Student: What is the target, and where does the binder sit?

Tutor: It is an integrase SAM-like N-terminal domain-containing protein from Gammaproteobacteria. The binder, a nanobody, sits on a mostly helical surface. Nothing has been assayed: all structures and binding effects are computed predictions.

Student: The target's sequence is: MSTAVALDECQPGLSVDLAEAVKHQHLSARTIHTYQHWITQYLAYYDLRSPRYLSESNVKEFLRYLVKNMSLSRARLNQAREALLFLYEKVLKKPLKRTEIVPKDS

The starting nanobody is: EVQLVESGGGLVQPGGSLRLSCAASGFIIGFRAMSWVRQAPGKGLEWIGRINIFGFTDYNPSLQSLVTISRDNSKNTLYLQMNSLRAEDTATYYCARNKGHTYLMLYWGQGTTVTVSS

A model of the two together, with the target as the first chain:
């Protein structure tokens, strides 16, 4: 099962949009894989809904869920945060405020 | 079309083990949280456990020592391993797809029947 299939279920053309964004940012293969992983997991958390219906509050809840339920290292949590910032800023062109996506109740 | 088909039920001796399967179609199982639920004859539904999109499991505390939920994403299949079976484990076992990260169950299989009897 490919991440492209999951992304395009959320929103037609999303996999292409992601591919173009990563190309323009000259990201390493490891970073690309990490971002694809976290972006796909975020959207799956919300039933593969289109990210146009999701916002800062949804990102905050997902990150809080990871903190409470996944025992992630600080580094892995930061990777997830950076992947979601990339999604909104570079793929969707709807930048998030970084201060709005830090979990407050973890 | 979302479909879930359970299999592997049957007659098993007390103390025995059984692995149930749930074949999913119409969606990618690894991108959905999935649950197992059972219903003994004449009783209500009893939630057994869930595997989330990250592969982490949580269980009904009364059953957690007896069951293990797993999945095989390459086969799009969910599993329930049951050990040390007793007569009270006689039930119809259902797999279900949860709504997002919640415990609400939107799509259900037809069930597979397990009978524990000597």
């Amino acid at each position: 099962m490919s991440t492209a299939v999951a992304l395009d279920e959320c929103q037609p053309g999303l996999s292409v949009d992601l591919a173009e964004a990563v190309k323009h940012q000259h990201l390493s293969a490891r970073t690309i894989h990490t971002y694809q992983h976290w972006i796909t997991q975020y959207l799956a958390y919300y039933d593969l809904r289109s990210p146009r219906y999701l916002s800062e509050s949804n990102v905050k809840e997902f990150l809080r869920y990871l903190v409470k339920n996944m025992s992630l290292s600080r580094a892995r949590l930061n990777q997830a945060r950076e992947a979601l910032l990339f999604l909104y800023e570079k793929v969707l062109k709807k930048p998030l405020k970084r201060t709005e996506i830090v979990p407050k109740d973890s | 079309e979302v479909q879930l088909v359970e299999s592997g039920g049957g007659l098993v001796q007390p103390g025995g083990s059984l692995r149930l399967s749930c074949a999913a179609s119409g969606f990618i199982i690894g991108f959905r949280a999935m649950s197992w639920v059972r219903q003994a004859p004449g009783k209500g539904l009893e939630w057994i456990g869930r595997i989330n999109i990250f592969g982490f499991t949580d269980y009904n505390p009364s059953l957690q020592s007896l069951v293990t939920i797993s999945r095989d994403n390459s086969k799009n299949t969910l599993y329930l391993q049951m050990n040390s079976l007793r007569a009270e484990d006689t039930a119809t076992y259902y797999c279900a797809r949860n709504k997002g990260h919640t415990y609400l169950m939107l799509y259900w299989g037809q069930g597979t029947t397990v009978t524990v009897s000597s």

Numbering runs sequentially along each chain, without an antibody scheme. In the binder's CDR3, Asn98 only grazes target Asp47. Does p.Asn98Tyr improve binding?

Tutor: No, predicted binding declines. The mutant cannot be placed reliably on the target, and so faint an original contact doesn't explain why.

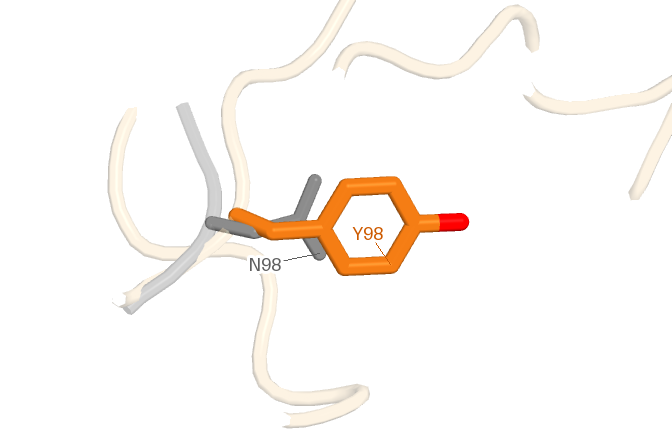
The p.Asn98Tyr site, with the old side chain gray and the new orange; target residues, blue in close-ups, are too distant to appear here. These views use one predicted model apiece and draw its polar contacts as dashes; the description keeps to bonds found in a majority of the models.

Student: Binder Phe31 rests against target Ala6, Thr40 and Ala44, and binder Phe54 against Gln41, Phe62, Tyr65, Leu66 and Met70. Will p.Phe31Arg with p.Phe54Leu engage the target more strongly?

Tutor: No, less strongly, by prediction, with no dependable binding arrangement. Losing two aromatic rings may cost packing, but neither substitution is isolated here.

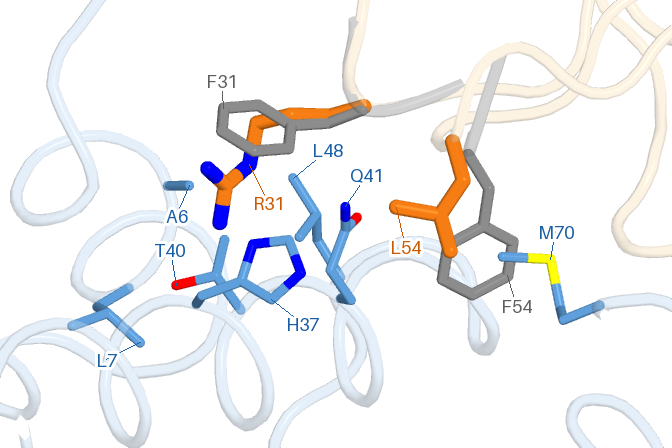
Substitutions p.Phe31Arg and p.Phe54Leu laid onto the earlier design's pose, near target Ala6, Thr40, Gln41 and Met70.

Student: Does p.Phe31Met with p.Asn98Ser, changing that ring near target Ala6 and the light touch on Asp47, damage the interface?

Tutor: Yes, modelled binding likely suffers. The new contacts are uncertain, and either substitution could be responsible. The starting design remains the current lead.

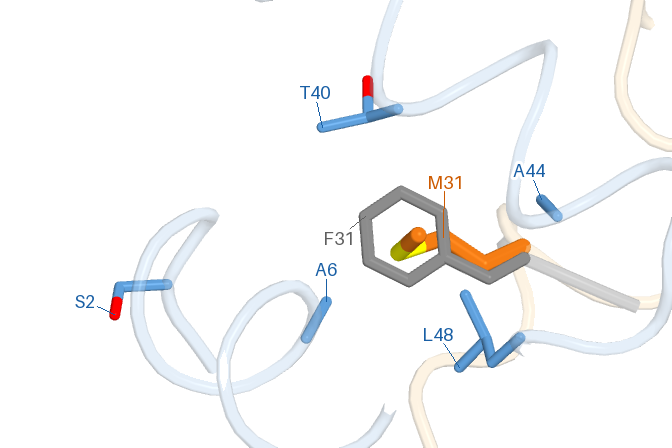
Substitution p.Phe31Met with target Ser2, Ala6, Thr40, Ala44 and Leu48.

Student: Gly30, in CDR1, has no lasting target contact. Does p.Gly30Glu hurt or help?

Tutor: It is predicted to help, and becomes the current lead. Glu30 just brushes target Ser2, while binder His101 gains a backbone-to-backbone hydrogen bond with target Tyr45. The benefit may be indirect, perhaps from steadying the loop by replacing a flexible glycine.

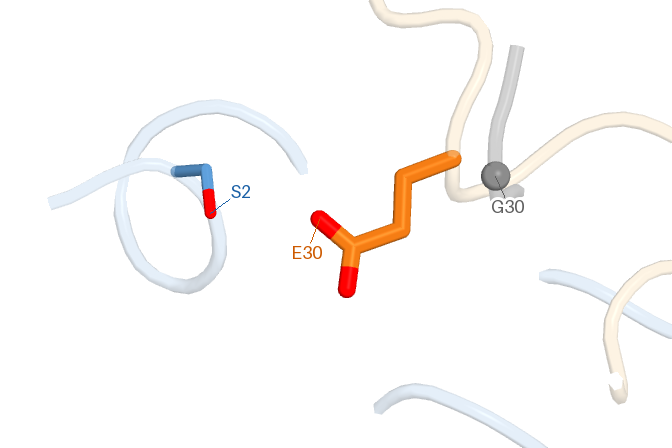
Substitution p.Gly30Glu beside target Ser2.

Student: Ile53, in CDR2, lies against target Ala44 and Tyr45. Which way, if any, does p.Ile53Ser move binding?

Tutor: Upward, in the predictions, so it joins the current lead. Ser53 hydrogen-bonds to target Gln41, and neighbouring Phe54 trades target Tyr65 for Trp38. A small hydroxyl group plausibly suits the glutamine's amide better than a branched hydrocarbon does.

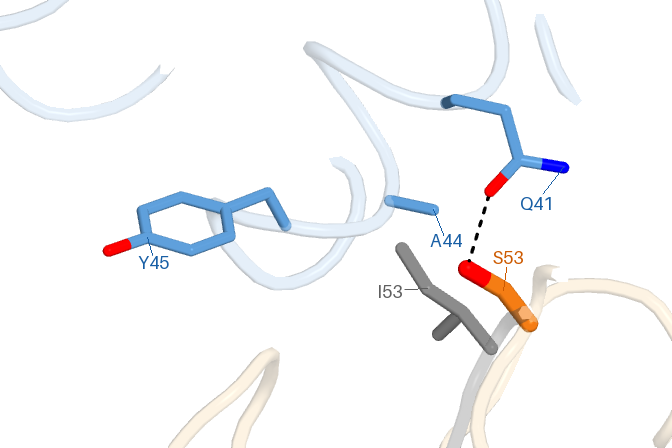
Substitution p.Ile53Ser with target Gln41, Ala44 and Tyr45.

Student: His101, in CDR3, leans on target Tyr45 besides making that backbone bond. Does p.His101Leu improve on the current lead?

Tutor: No, predicted binding declines sharply, and no trustworthy complex emerges. Branched leucine may be a poor stand-in for a flat ring against tyrosine.

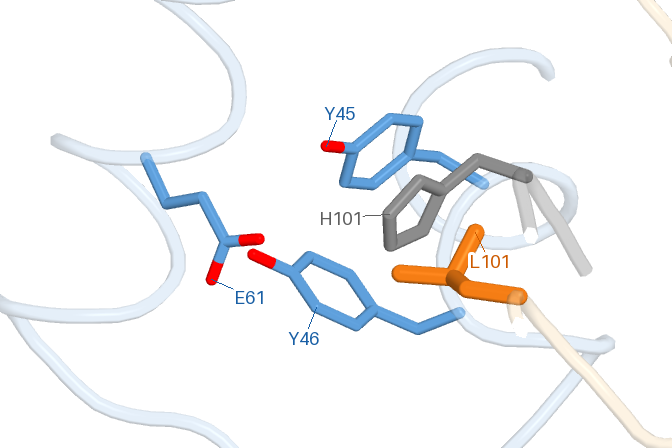
Substitution p.His101Leu with target Tyr45, Tyr46 and Glu61.

Student: Binder Phe54 now nestles among target Trp38, Gln41, Phe62, Leu66 and Met70. Will p.Phe54Val make the binder hold more strongly?

Tutor: No, it is expected to hold far less strongly. Its placement is unresolved, but valine is probably too short to reach into this largely hydrophobic pocket.

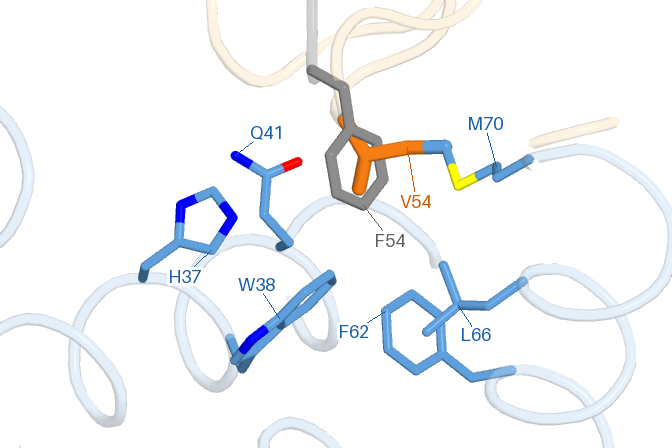
Substitution p.Phe54Val among target Trp38, Gln41, Phe62, Leu66 and Met70.

Student: Phe56, also in CDR2, presses on target Met70. Does p.Phe56Gln damage the interface?

Tutor: No, it likely benefits computed binding, and the current lead takes it on. Gln56 only skims target Tyr65, Asn69 and Met70, so contacts don't explain the gain. A polar residue may simply suit this edge of the site.

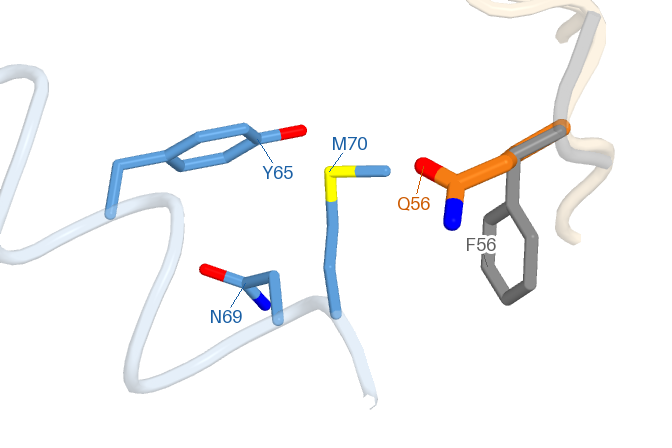
Substitution p.Phe56Gln near target Tyr65, Asn69 and Met70.

Student: Binder Ser53 now hydrogen-bonds to target Gln41 through both backbone and side chain, while His101 holds target Tyr45. Does p.Ser53Asp with p.His101Val help or hurt?

Tutor: It hurts predicted binding badly, leaving no reliable pose. The added charge, the missing ring or both could be at fault.

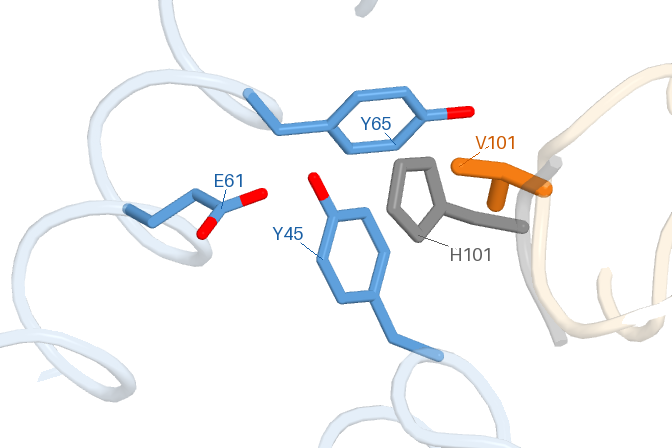
Substitution p.His101Val laid onto the earlier design's pose, with target Tyr45, Glu61 and Tyr65.

Student: In what direction does p.His101Asn, at that same contact with target Tyr45, move binding?

Tutor: Steeply downward, as modelled. Asn101 touches target Tyr45 and Tyr65 and hydrogen-bonds to the latter, but the backbone bond to Tyr45 is gone. Polarity alone apparently cannot replace the ring.

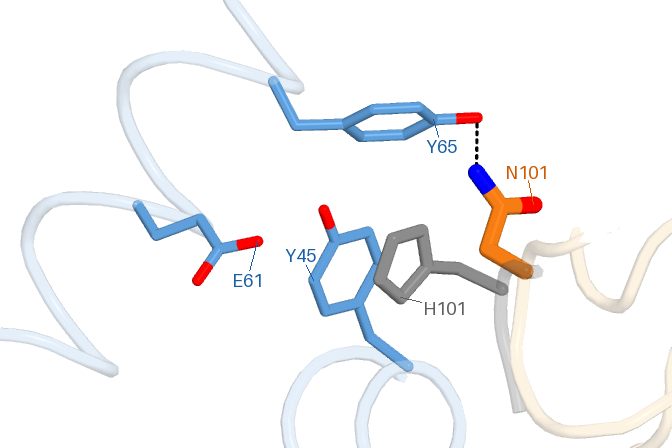
Substitution p.His101Asn with target Tyr45, Glu61 and Tyr65.

Student: Arg32, in CDR1, forms salt bridges with target Glu9 and Asp47, hydrogen-bonds to Asp47's backbone and touches Leu48. Does p.Arg32Lys, with p.His101Ile beside target Tyr45, improve binding?

Tutor: No, predicted binding falls a long way, and the contacts cannot be assigned. Lysine keeps the charge without arginine's broad hydrogen-bonding group, though losing the ring at 101 might suffice to explain this.

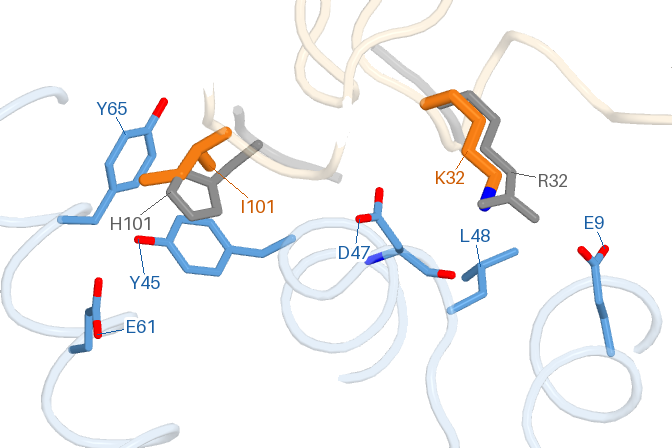
Substitutions p.Arg32Lys and p.His101Ile with target Glu9, Tyr45, Asp47 and Leu48.

Student: Back at binder Phe54, in the pocket by target Trp38 and Phe62, will p.Phe54Leu alone engage more strongly?

Tutor: No, about as strongly, by prediction, and the current lead keeps phenylalanine. Leu54 contacts only target Gln41 and Met70, yet seems to offer enough nonpolar reach where valine doesn't. That casts suspicion on p.Phe31Arg in the earlier pair, although the background differs.

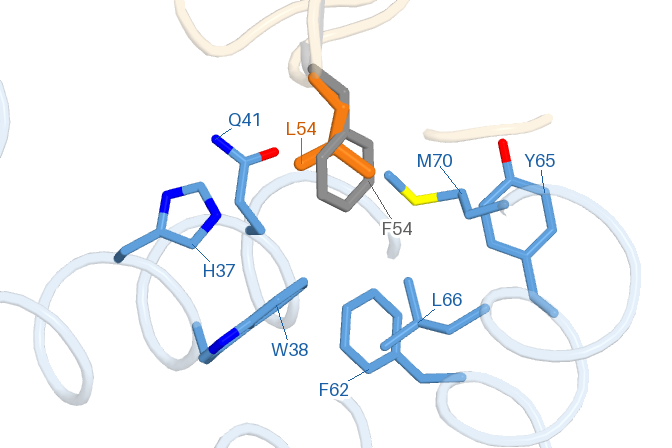
Substitution p.Phe54Leu among target Trp38, Gln41, Phe62, Leu66 and Met70.

Student: Binder Gln56 skims target Tyr65, Asn69 and Met70, and His101 still meets target Tyr45. Does p.Gln56Trp with p.His101Leu harm the interface?

Tutor: Yes, modelled binding likely suffers greatly. Trp56 settles against all three neighbours and Leu101 against target Tyr45 and Tyr65, but two backbone bonds disappear: binder 101 to Tyr45, and binder Gly100 to Asp47. Since p.His101Leu fares badly alone, tryptophan need not be to blame, but its extra packing brings no rescue.

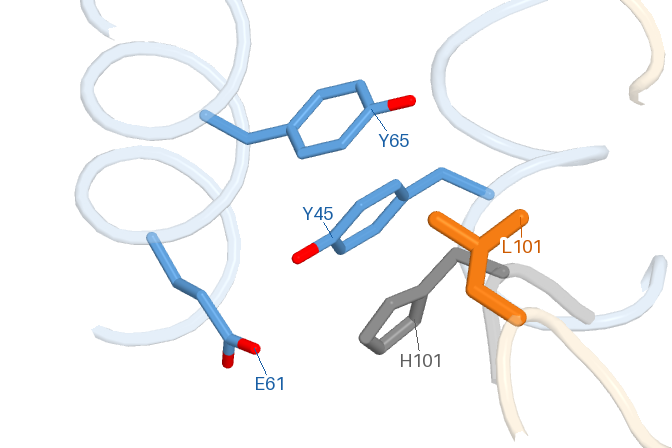
Substitution p.His101Leu with target Tyr45, Glu61 and Tyr65.

Student: Given that Gly100's backbone bonds to target Asp47, does p.Gly100Arg hurt or help?

Tutor: It is predicted to hurt severely, with no convincing fit. Although arginine could pair with aspartate, this spot probably needs glycine's small size or backbone freedom.

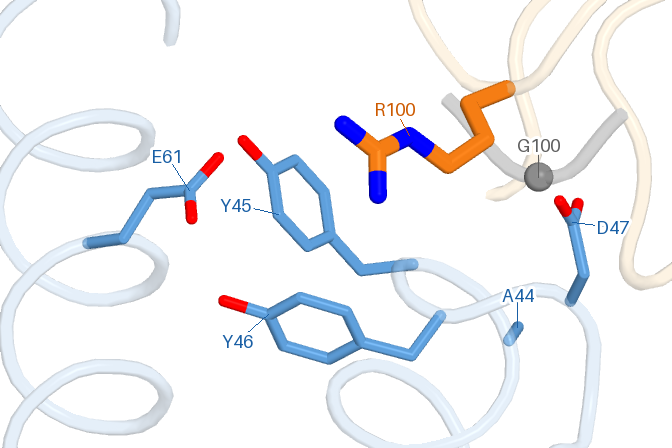
Substitution p.Gly100Arg with target Ala44, Tyr45, Tyr46, Asp47 and Glu61.

Student: In CDR3, Lys99 lies against target Asp47, and His101 against target Tyr45. Where does p.Lys99Tyr with p.His101Phe move binding?

Tutor: Upward, as computed, and both enter the current lead. Tyr99 still touches Asp47. Phe101 keeps the packing and backbone bond with Tyr45 and adds target Ala44 and Tyr65. That fits a preference for a flat ring, though neither substitution can be credited separately.

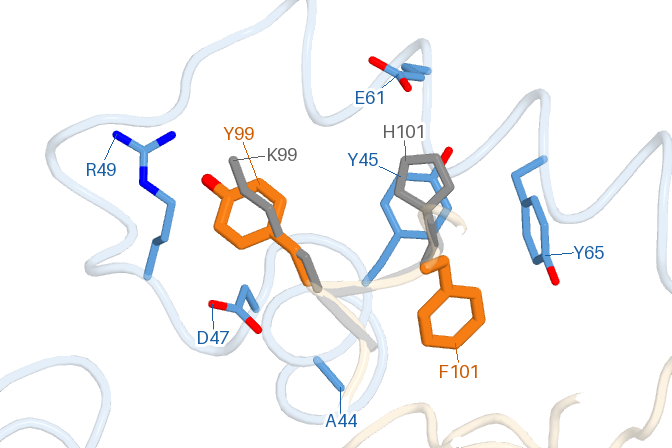
Substitutions p.Lys99Tyr and p.His101Phe with target Ala44, Tyr45, Asp47 and Tyr65.

Student: Binder Phe54 now contacts target His37, Trp38, Gln41, Phe62, Leu66 and Met70. Does p.Phe54Tyr improve on the current lead?

Tutor: No, predicted binding declines steeply. Tyr54 loses Phe62 and Leu66, and binder Ser53 loses its backbone bond to Gln41. The hydrophobic pocket probably cannot accommodate the hydroxyl, which may displace the loop.

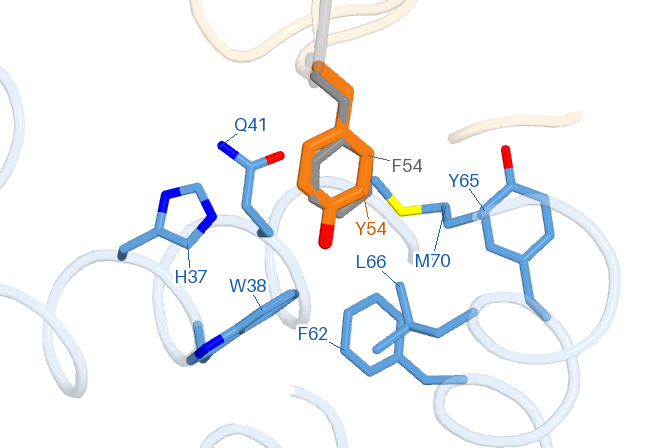
Substitution p.Phe54Tyr among target His37, Trp38, Gln41, Phe62, Leu66 and Met70.

Student: Binder Tyr99 and Gly100 both meet target Asp47. Will p.Tyr99Asn with p.Gly100Tyr engage the target more strongly?

Tutor: No, far less strongly, in the predictions, and the mutant has no settled position. Crowding at 100 would fit the arginine result, but the substitution at 99 may contribute.

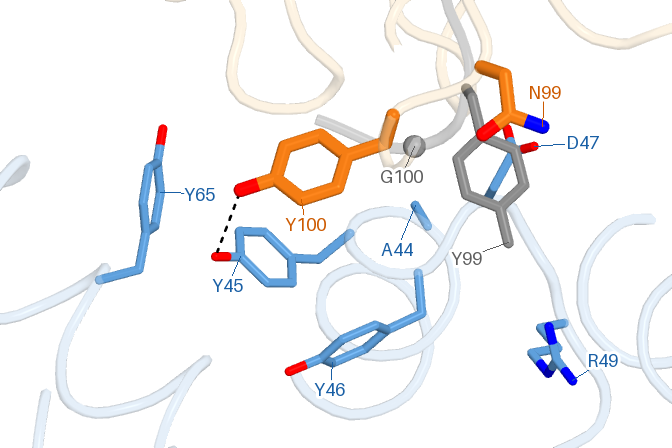
Substitutions p.Tyr99Asn and p.Gly100Tyr with target Tyr45, Tyr46, Asp47 and Arg49.

Student: Which design ranks highest overall?

Tutor: The one carrying p.Gly30Glu, p.Ile53Ser, p.Phe56Gln, p.Lys99Tyr and p.His101Phe. It is predicted to bind far better than the start, with a confidently modelled interface. Its sequence is: EVQLVESGGGLVQPGGSLRLSCAASGFIIEFRAMSWVRQAPGKGLEWIGRINSFGQTDYNPSLQSLVTISRDNSKNTLYLQMNSLRAEDTATYYCARNYGFTYLMLYWGQGTTVTVSS

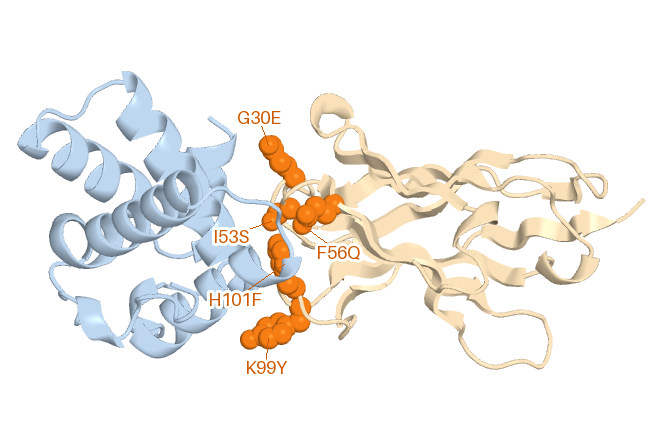
The whole final complex, with the target pale blue, the binder pale orange and side chains differing from the start as orange spheres.

Student: So what does this target want from a binder?

Tutor: In CDR2, the predictions favor phenylalanine or leucine at 54 for the target's hydrophobic pocket, a small hydrogen-bonding serine at 53 facing target Gln41, and glutamine over phenylalanine at 56. In CDR3, they favor glycine at 100 and an aromatic ring at 101, preserving backbone bonds to target Asp47 and Tyr45, with tyrosine accommodated at 99. In CDR1, glutamate beats glycine at 30. Ile28 and Phe31 supply packing and Arg32 pairs with target Glu9 and Asp47, though no mutant isolates those three.

They disfavor valine or tyrosine at 54, tyrosine at 98, bulk at 100 and ringless side chains at 101. Extra side-chain contacts do not appear to make up for lost backbone hydrogen bonds.